The binder covers one face of a helix near the C-terminus of its target, together with an arginine from a neighbouring loop. This surface is largely polar, with leucines set among amide, histidine and charged side chains. It belongs to a solute-binding protein family 3/N-terminal domain-containing protein from Bacteroidota. Every structure and binding effect described here is predicted by computation, not measured.

Target sequence: MKFYVLLAFLVTACNFPKDPENTFENAQEHQLKIGVTENIPFTSKNEEGKEIDFLKEFARSENLETEFIYGSESDLIEKLEKREIAILAGGFDKNTIWVKKAGLSRPYDSVHVFLIPKGENKLLQHLELFIHKNKQP

Starting minibinder: MSKEERKEIILEALNSPDFSGRNEVVKEIYEQLLKEGEDDEELIEMLLDFFERQYEEEEDEENKRDYGFGIKVMKALLEN

Backbone model:
Amino acid sequence: MKFYVLLAFLVTACNFPKDPENTFENAQEHQLKIGVTENIPFTSKNEEGKEIDFLKEFARSENLETEFIYGSESDLIEKLEKREIAILAGGFDKNTIWVKKAGLSRPYDSVHVFLIPKGENKLLQHLELFIHKNKQP
Amino acid sequence: MSKEERKEIILEALNSPDFSGRNEVVKEIYEQLLKEGEDDEELIEMLLDFFERQYEEEEDEENKRDYGFGIKVMKALLEN
Repeated sequence: MKFYVLLAFLVTACNFPKDPENTFENAQEHQLKIGVTENIPFTSKNEEGKEIDFLKEFARSENLETEFIYGSESDLIEKLEKREIAILAGGFDKNTIWVKKAGLSRPYDSVHVFLIPKGENKLLQHLELFIHKNKQP
Repeated sequence: MSKEERKEIILEALNSPDFSGRNEVVKEIYEQLLKEGEDDEELIEMLLDFFERQYEEEEDEENKRDYGFGIKVMKALLEN
């Protein structure tokens, strides 16, 4: 922790000049924070559900630790906009009312998507590559 | 198109005056394609779709131009 605090202090050069979209880098330094609104069978309590399982594997593939944050849809969208969470899971699809406030991943099963903060293109690319490599027939 | 021909196109893209080199997302994608050498047409189609979406949403002119150039690069990789 203290070493990371010192690094975060010095990281001003990395965050400052070149990429205002730093959600993926923050997850590498801290935790991948995943907002979860309950929608069975996609997400449920106790970190269970097929979307949660999928995102645990994504985090493992990227050597990221995870933290799951449960809440209402509207509260979690607010956190997403503030970059307090990196991904919002809850069985959303491309017709979600949140398209103006959130970026959408490509569908992982032809219909359902994850929500990410708008403009976080590095996170989006890593997630979409994982979706591609782990498509289910 | 052969793997060598695809790598050549990507190397030309990395060194092109039409690519600023400052869009780190595009740069990482080019570098990954060179490194893995995968002949995966579905991946290239996915990346084309990704670049098209980012081009439409991008507000920074330099980043937007790099996504636009990336669209042309992905299309060139799909020809054959």

The binder has 80 residues, so any number above that belongs to the target. At the start, its helix 2 rests Val25 on Asn121 and Lys122 and Ile29 on Gln125, while Glu28 hydrogen-bonds to His126. Its helix 3 runs along the site from Lys135 to Asn121, and helix 4 contributes Tyr67.

## Mutant 1: positions 46 and 50

Swapping Met46 to Arg and Phe50 to His, both in helix 3, gives a much lower predicted affinity than the starting design. Met46 originally lies against Arg106 and Glu128, and Phe50 against Leu124 and Gln125; the mutant cannot be placed reliably on the target. A positive charge near Arg106 and a more polar ring beside Leu124 could each be harmful, but their effects cannot be separated.

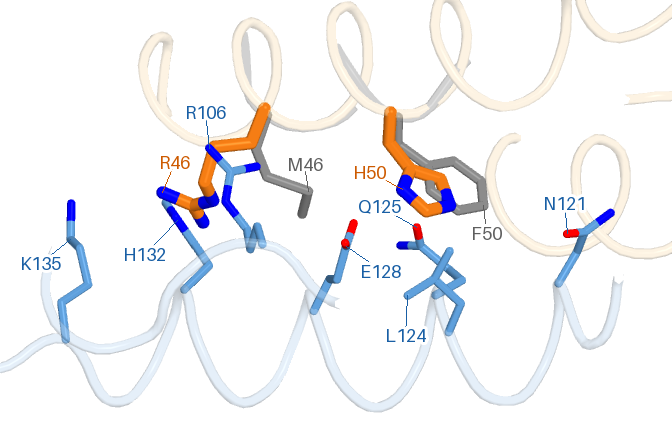
Met46 to Arg and Phe50 to His are laid onto the earlier pose near Arg106, Leu124, Gln125 and Glu128, with old side chains gray, new ones orange and target residues blue. These views use one predicted model apiece and draw its polar contacts as dashes; only those that persist from model to model count as bonds in the text.

## Mutant 2: position 53

Arg53 to Tyr, in helix 3, is strongly disfavored by the calculation. The arginine forms a salt bridge with Glu128 despite lying near the like-charged Arg106, and with tyrosine the binder's placement becomes uncertain. The bridge seems to be worth more than any relief from repulsion.

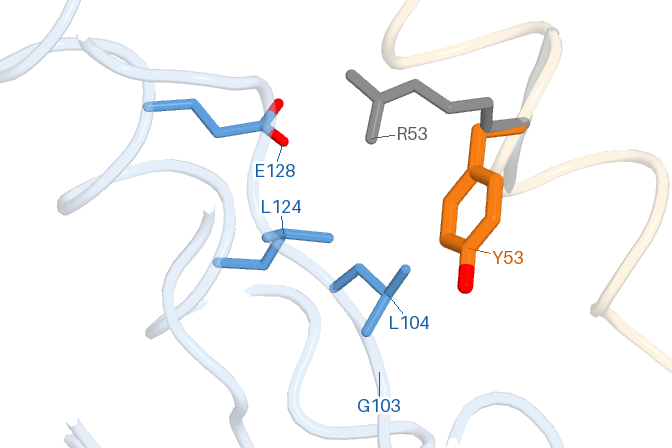
Arg53 to Tyr is laid onto the earlier pose beside the target's Leu124 and Glu128.

## Mutant 3: position 50

Phe50 to Ile has a large negative predicted effect. The ring's packing against Leu124 and Gln125 gives way to a complex with no dependable geometry. Since isoleucine is also nonpolar, the position probably needs the reach or flat face of phenylalanine as well as its hydrophobicity.

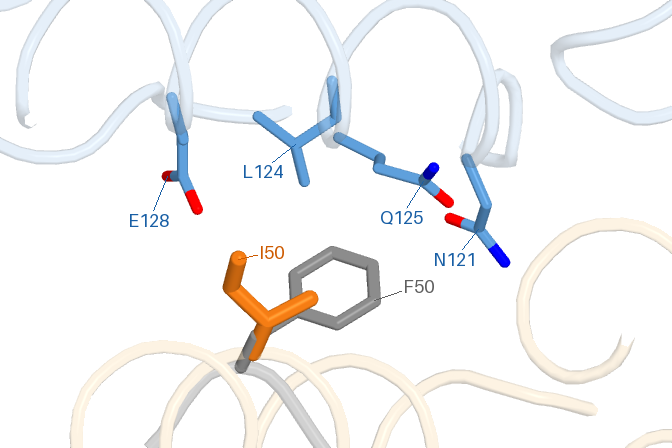
Phe50 to Ile appears with the target's Asn121, Leu124, Gln125 and Glu128.

## Mutant 4: position 36

With Glu36 to Ile, in a binder loop, predicted affinity is lower. Glutamate only grazes Lys133, and isoleucine makes no lasting contact. Opposite charges attract without close packing, which may explain why so peripheral a residue matters.

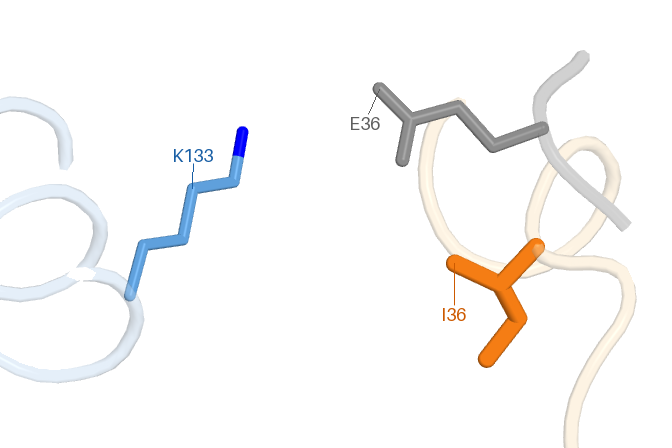
Glu36 to Ile is shown near the target's Lys133.

## Mutant 5: position 54

Gln54 to His, in helix 3, is inferior to the starting design by the score. Glutamine both hydrogen-bonds to Asn121 and leans against it, whereas the histidine mutant has no trustworthy pose. Histidine can also form hydrogen bonds, but its rigid ring may present them poorly here.

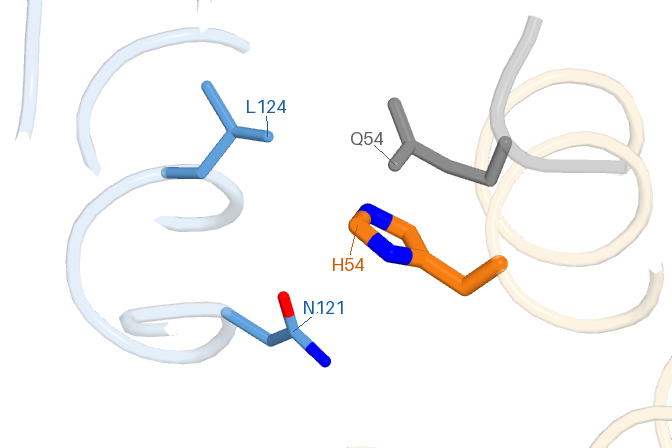
Gln54 to His is drawn with the target's Asn121 and Leu124.

## Mutant 6: position 49

The calculation heavily disfavors Asp49 to Trp, another helix 3 swap. Aspartate lightly touches Arg106, and once it is replaced no clear docking emerges. Lost negative charge beside the arginine and added bulk are both plausible causes.

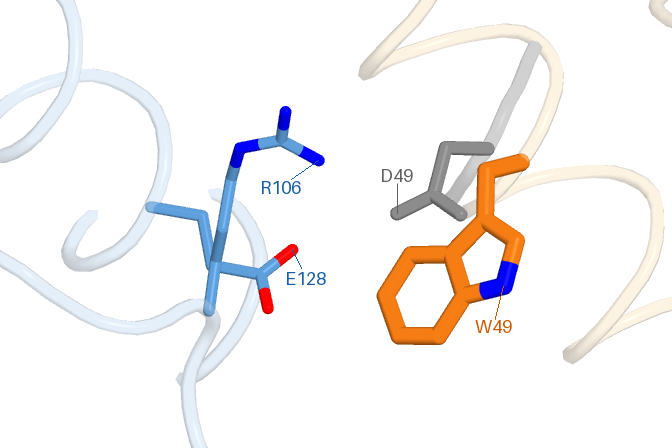
Asp49 to Trp is seen beside the target's Arg106 and Glu128.

## Mutant 7: position 54

Gln54 to Arg yields a higher predicted affinity. Arginine keeps the hydrogen bond and packing with Asn121, while elsewhere the backbone of Met46 gains a hydrogen bond to Arg106. A long, flexible donor may reach Asn121 more comfortably than glutamine or histidine, though the local contacts do not show why it does better. This mutant becomes the best design so far.

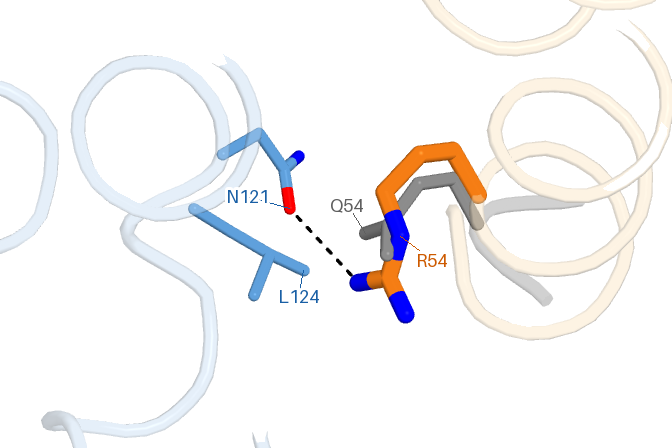
Gln54 to Arg appears alongside the target's Asn121 and Leu124.

## Mutant 8: position 47

For Leu47 to Trp, in helix 3, the predicted effect is positive. Leucine has no consistent contact with the target, but tryptophan lies against Gln125 and Leu129, suggesting that the broad indole spans a gap that leucine cannot. Glu28 meanwhile moves its hydrogen bond from His126 to Gln125. Trp47 is carried forward with Arg54.

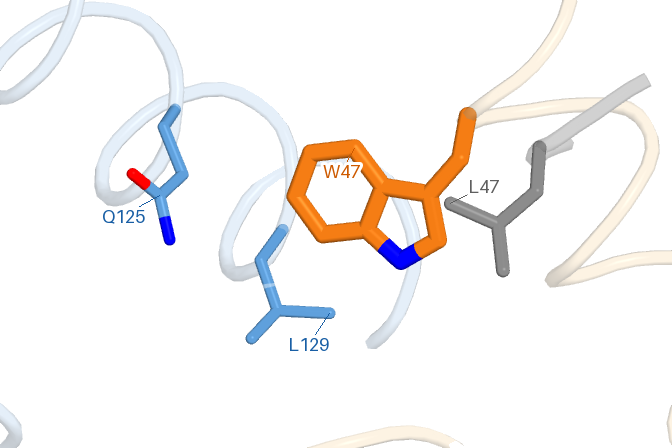
Leu47 to Trp is shown with the target's Gln125 and Leu129.

## Mutant 9: positions 30 and 44

Tyr30 to Phe in helix 2, with Ile44 to Leu in helix 3, is far superior by the score. Neither position steadily touches the target, before or after. Glu28 regains its hydrogen bond to His126, and a salt bridge that Glu36 has by now formed with Lys133 is lost.

These shifts hardly explain so large a gain. Better packing within the binder is one possibility, and neither swap can be credited alone. Both join the best design so far.

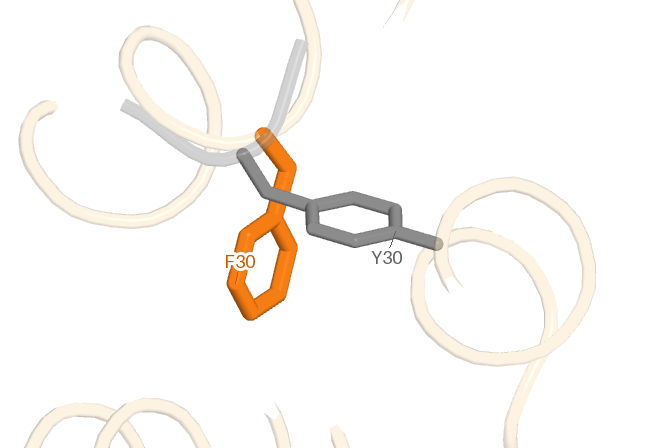
Tyr30 to Phe is shown with no target residue near enough to draw.

## Mutant 10: position 67

Predicted affinity is much lower after Tyr67 to Arg, in helix 4. Tyrosine hydrogen-bonds to Asn121, which arginine merely brushes, and Glu28 loses its bond to Gln125. New contacts of Glu36 with Lys133, and of Asp40 and Leu43 with His132, do not compensate. A ring may hold this edge of the interface better than a mobile, charged chain.

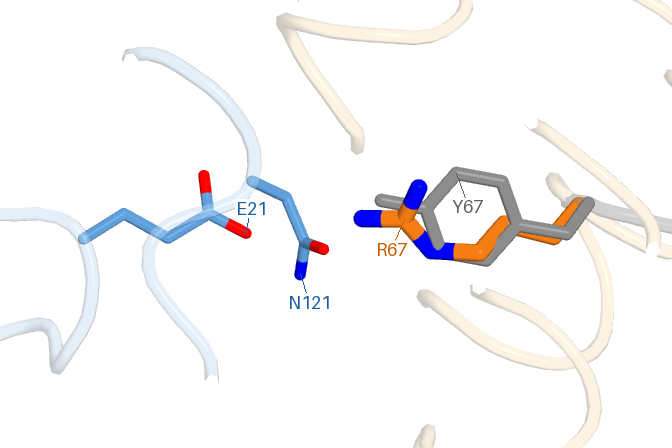
Tyr67 to Arg is drawn with the target's Glu21 and Asn121.

## Mutant 11: positions 47 and 53

Combining Trp47 to Ser with Arg53 to Tyr has a strongly negative predicted effect. The ring that covers Gln125 and Leu129 and the charge that pairs with Glu128 are both removed, and no reliable complex results. Tyr53 alone is very damaging in the starting design, so serine's share cannot be judged.

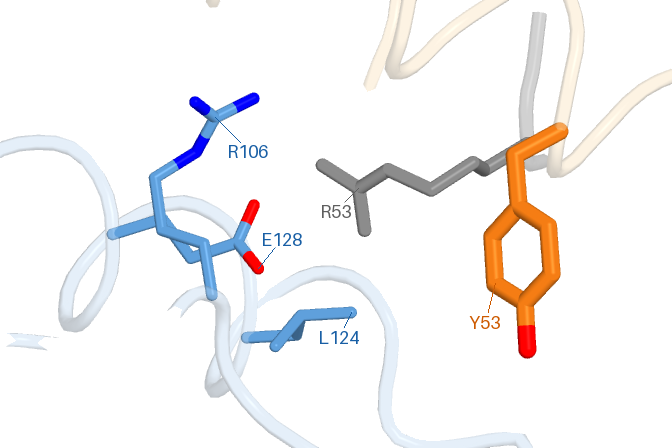
Arg53 to Tyr appears among the target's Arg106, Leu124 and Glu128.

## Mutant 12: positions 25 and 29

The helix 2 pair Val25 to Phe and Ile29 to Tyr is far inferior by the score. Phe25 retains valine's contacts with Asn121, Lys122 and Gln125, but Tyr29 gives up isoleucine's contact with Gln125. Glu28 loses its hydrogen bonds to Gln125 and His126, and Arg54 no longer rests on Leu124. One or both rings may be too bulky for the helices to sit closely together.

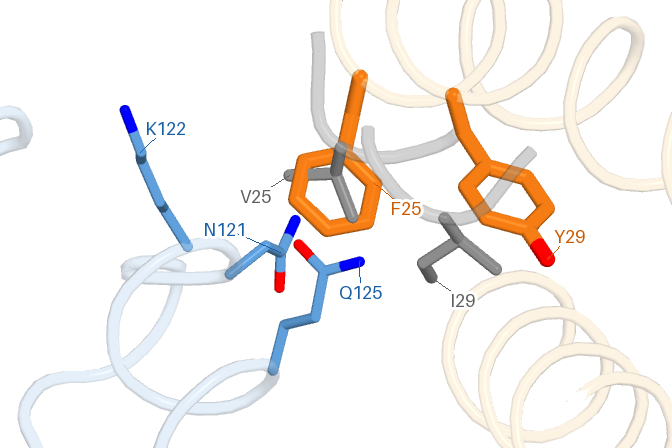
Val25 to Phe and Ile29 to Tyr are shown by the target's Asn121, Lys122 and Gln125.

## Mutant 13: position 32

Gln32 to Asn, in helix 2, leaves predicted affinity about the same. The shorter amide loses glancing contacts with Gln125 and Leu129, which apparently contribute little. The bond from Glu28 to Gln125 also disappears, so its loss alone need not be costly. The swap is not kept.

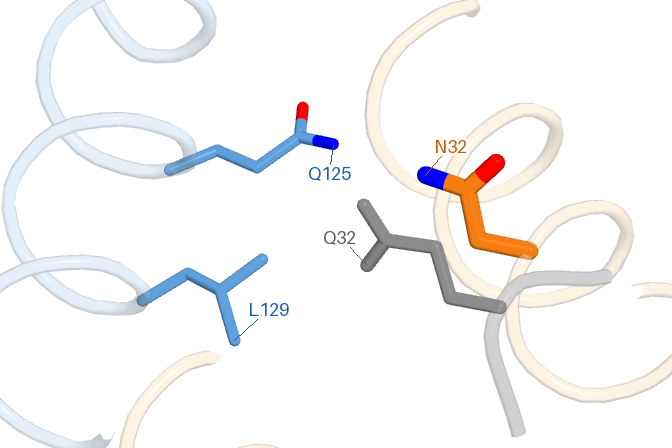
Gln32 to Asn is seen near the target's Gln125 and Leu129.

## Mutant 14: positions 11 and 32

Together, Leu11 to Glu and Gln32 to Asn have an essentially neutral predicted effect. Position 11, in helix 1, has no lasting target contact in either form, and Asn32 again falls short of Gln125 and Leu129. Since Asn32 alone changes little, Glu11 appears tolerated too. Neither is carried forward.

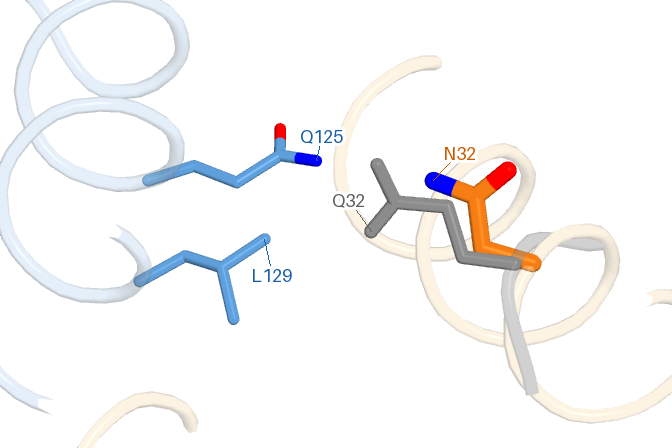
Gln32 to Asn in this mutant is drawn with the target's Gln125 and Leu129.

## Mutant 15: positions 43 and 49

Leu43 to Ile with Asp49 to Glu, both in helix 3, is sharply disfavored by the calculation. Ile43 settles against His132, where leucine only skims Leu129 and His132. However, the salt bridge that Asp49 now makes with Arg106 dwindles to a faint touch with glutamate. The placement of this charge may matter as much as its sign, although the paired swaps leave the cause open.

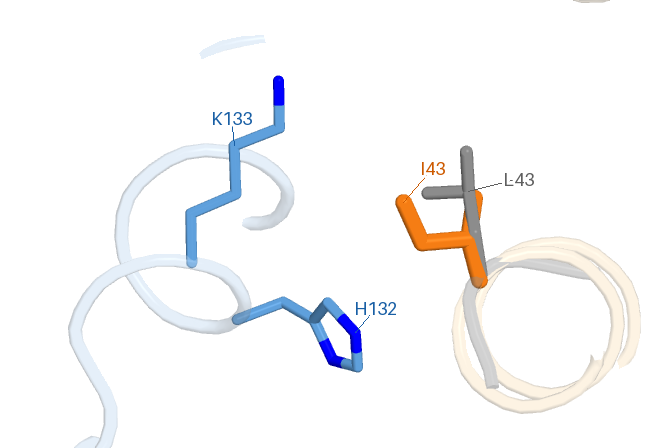
Leu43 to Ile is shown near the target's His132 and Lys133, with the old binder laid onto the new pose.

## Mutant 16: position 54

Returning Arg54 to Gln lowers predicted affinity. In the best design so far, arginine hydrogen-bonds to Asn121 and lies against both Asn121 and Leu124; glutamine scarcely reaches either, and Glu28 lets go of Gln125. This supports the idea that arginine's length is useful here.

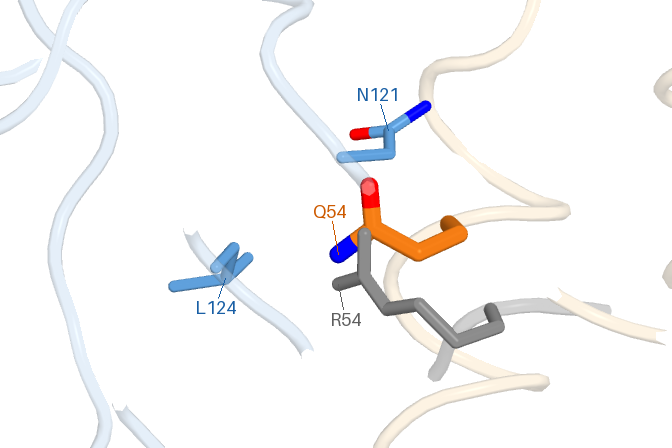
Arg54 to Gln appears next to the target's Asn121 and Leu124.

## Mutant 17: position 43

By the score, Leu43 to Val is inferior. The smaller side chain keeps a light touch on His132 but loses that on Leu129, and the bond from Glu28 to Gln125 goes as well. These modest changes explain the result only weakly; leucine may also support the binder's own packing.

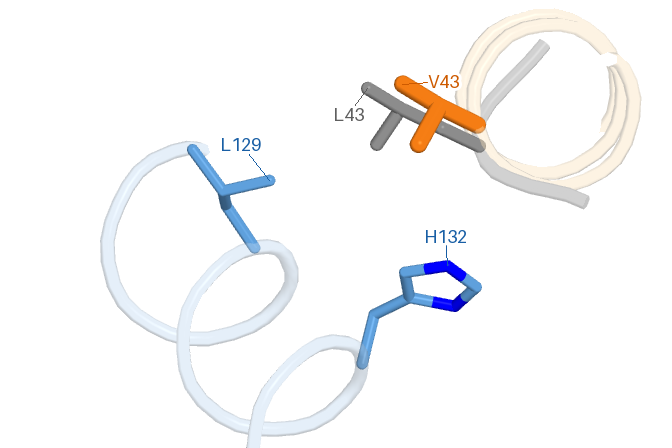
Leu43 to Val is shown beside the target's Leu129 and His132.

## Mutant 18: position 47

Trp47 to Asp gives a far lower predicted affinity. Aspartate keeps none of the indole's packing on Gln125 and Leu129, while Met46 parts from Leu129 and Glu28 from Gln125. Contacts gained by Glu36, Asp40 and Leu43 around His132 and Lys133 again fail to compensate. A short, charged side chain is presumably poor cover for the nonpolar Leu129.

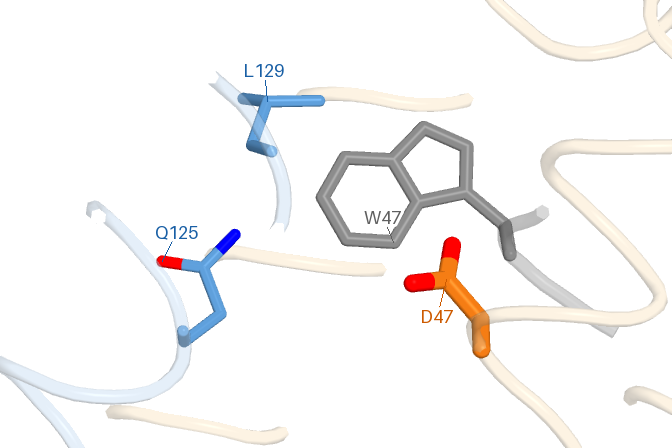
Trp47 to Asp is drawn with the target's Gln125 and Leu129.

## Mutant 19: position 67

The calculation is roughly indifferent to Tyr67 to Trp. Tryptophan exchanges the hydrogen bond to Asn121 for packing against the same residue, and Glu28 loses its bond to Gln125. Set beside the arginine mutant, this suggests that an aromatic ring matters more than tyrosine's hydroxyl. Tyr67 stays.

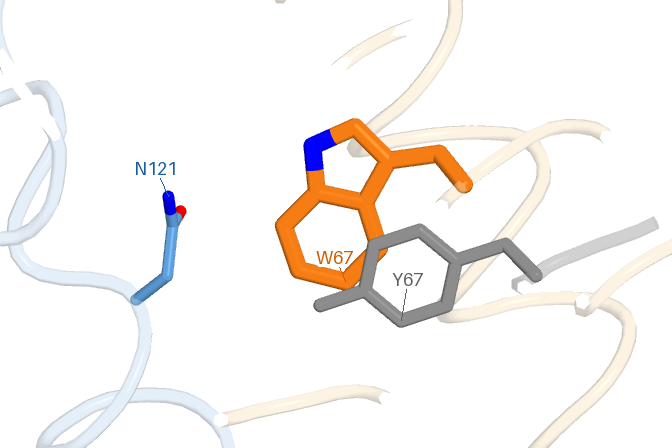
Tyr67 to Trp is seen with the target's Asn121.

## The resulting design

The best design overall is mutant 9, which carries Tyr30 to Phe, Ile44 to Leu, Leu47 to Trp and Gln54 to Arg. Its predicted affinity is far higher than that of the start, and its interface is modelled with confidence.

Final sequence: MSKEERKEIILEALNSPDFSGRNEVVKEIFEQLLKEGEDDEELLEMWLDFFERRYEEEEDEENKRDYGFGIKVMKALLEN

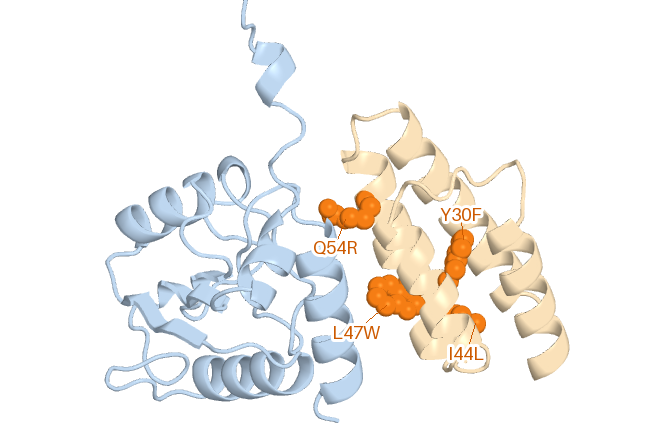
The whole final complex shows the target in pale blue and the binder in pale orange, with side chains that differ from the start as orange spheres.

## What this target wants from a binder

The predictions favor an aromatic centre, with the binder's Phe50 on Leu124 and Gln125 and its Trp47 on Gln125 and Leu129. Aliphatic side chains flank it: Met46 reaches Arg106, Leu129 and His132, while the compact Val25 and Ile29 meet Gln125, beside the hydrogen bonds of Glu28.

Around that centre they favor matched polar partners, with Arg53 for Glu128 and Asp49 for Arg106. Asn121 is best served by a long hydrogen-bond donor, arginine, at position 54 and by tyrosine or tryptophan at 67. Phe30 and Leu44 are favored as a pair despite making no steady target contact, and positions 11 and 32 tolerate the swaps tried.

The calculations argue against replacing the central rings with smaller or charged side chains, disturbing the salt bridges to Arg106 and Glu128, enlarging positions 25 and 29 together, or placing arginine at 67. Histidine at 54, valine at 43 and isoleucine at 36 carry smaller but clear predicted costs.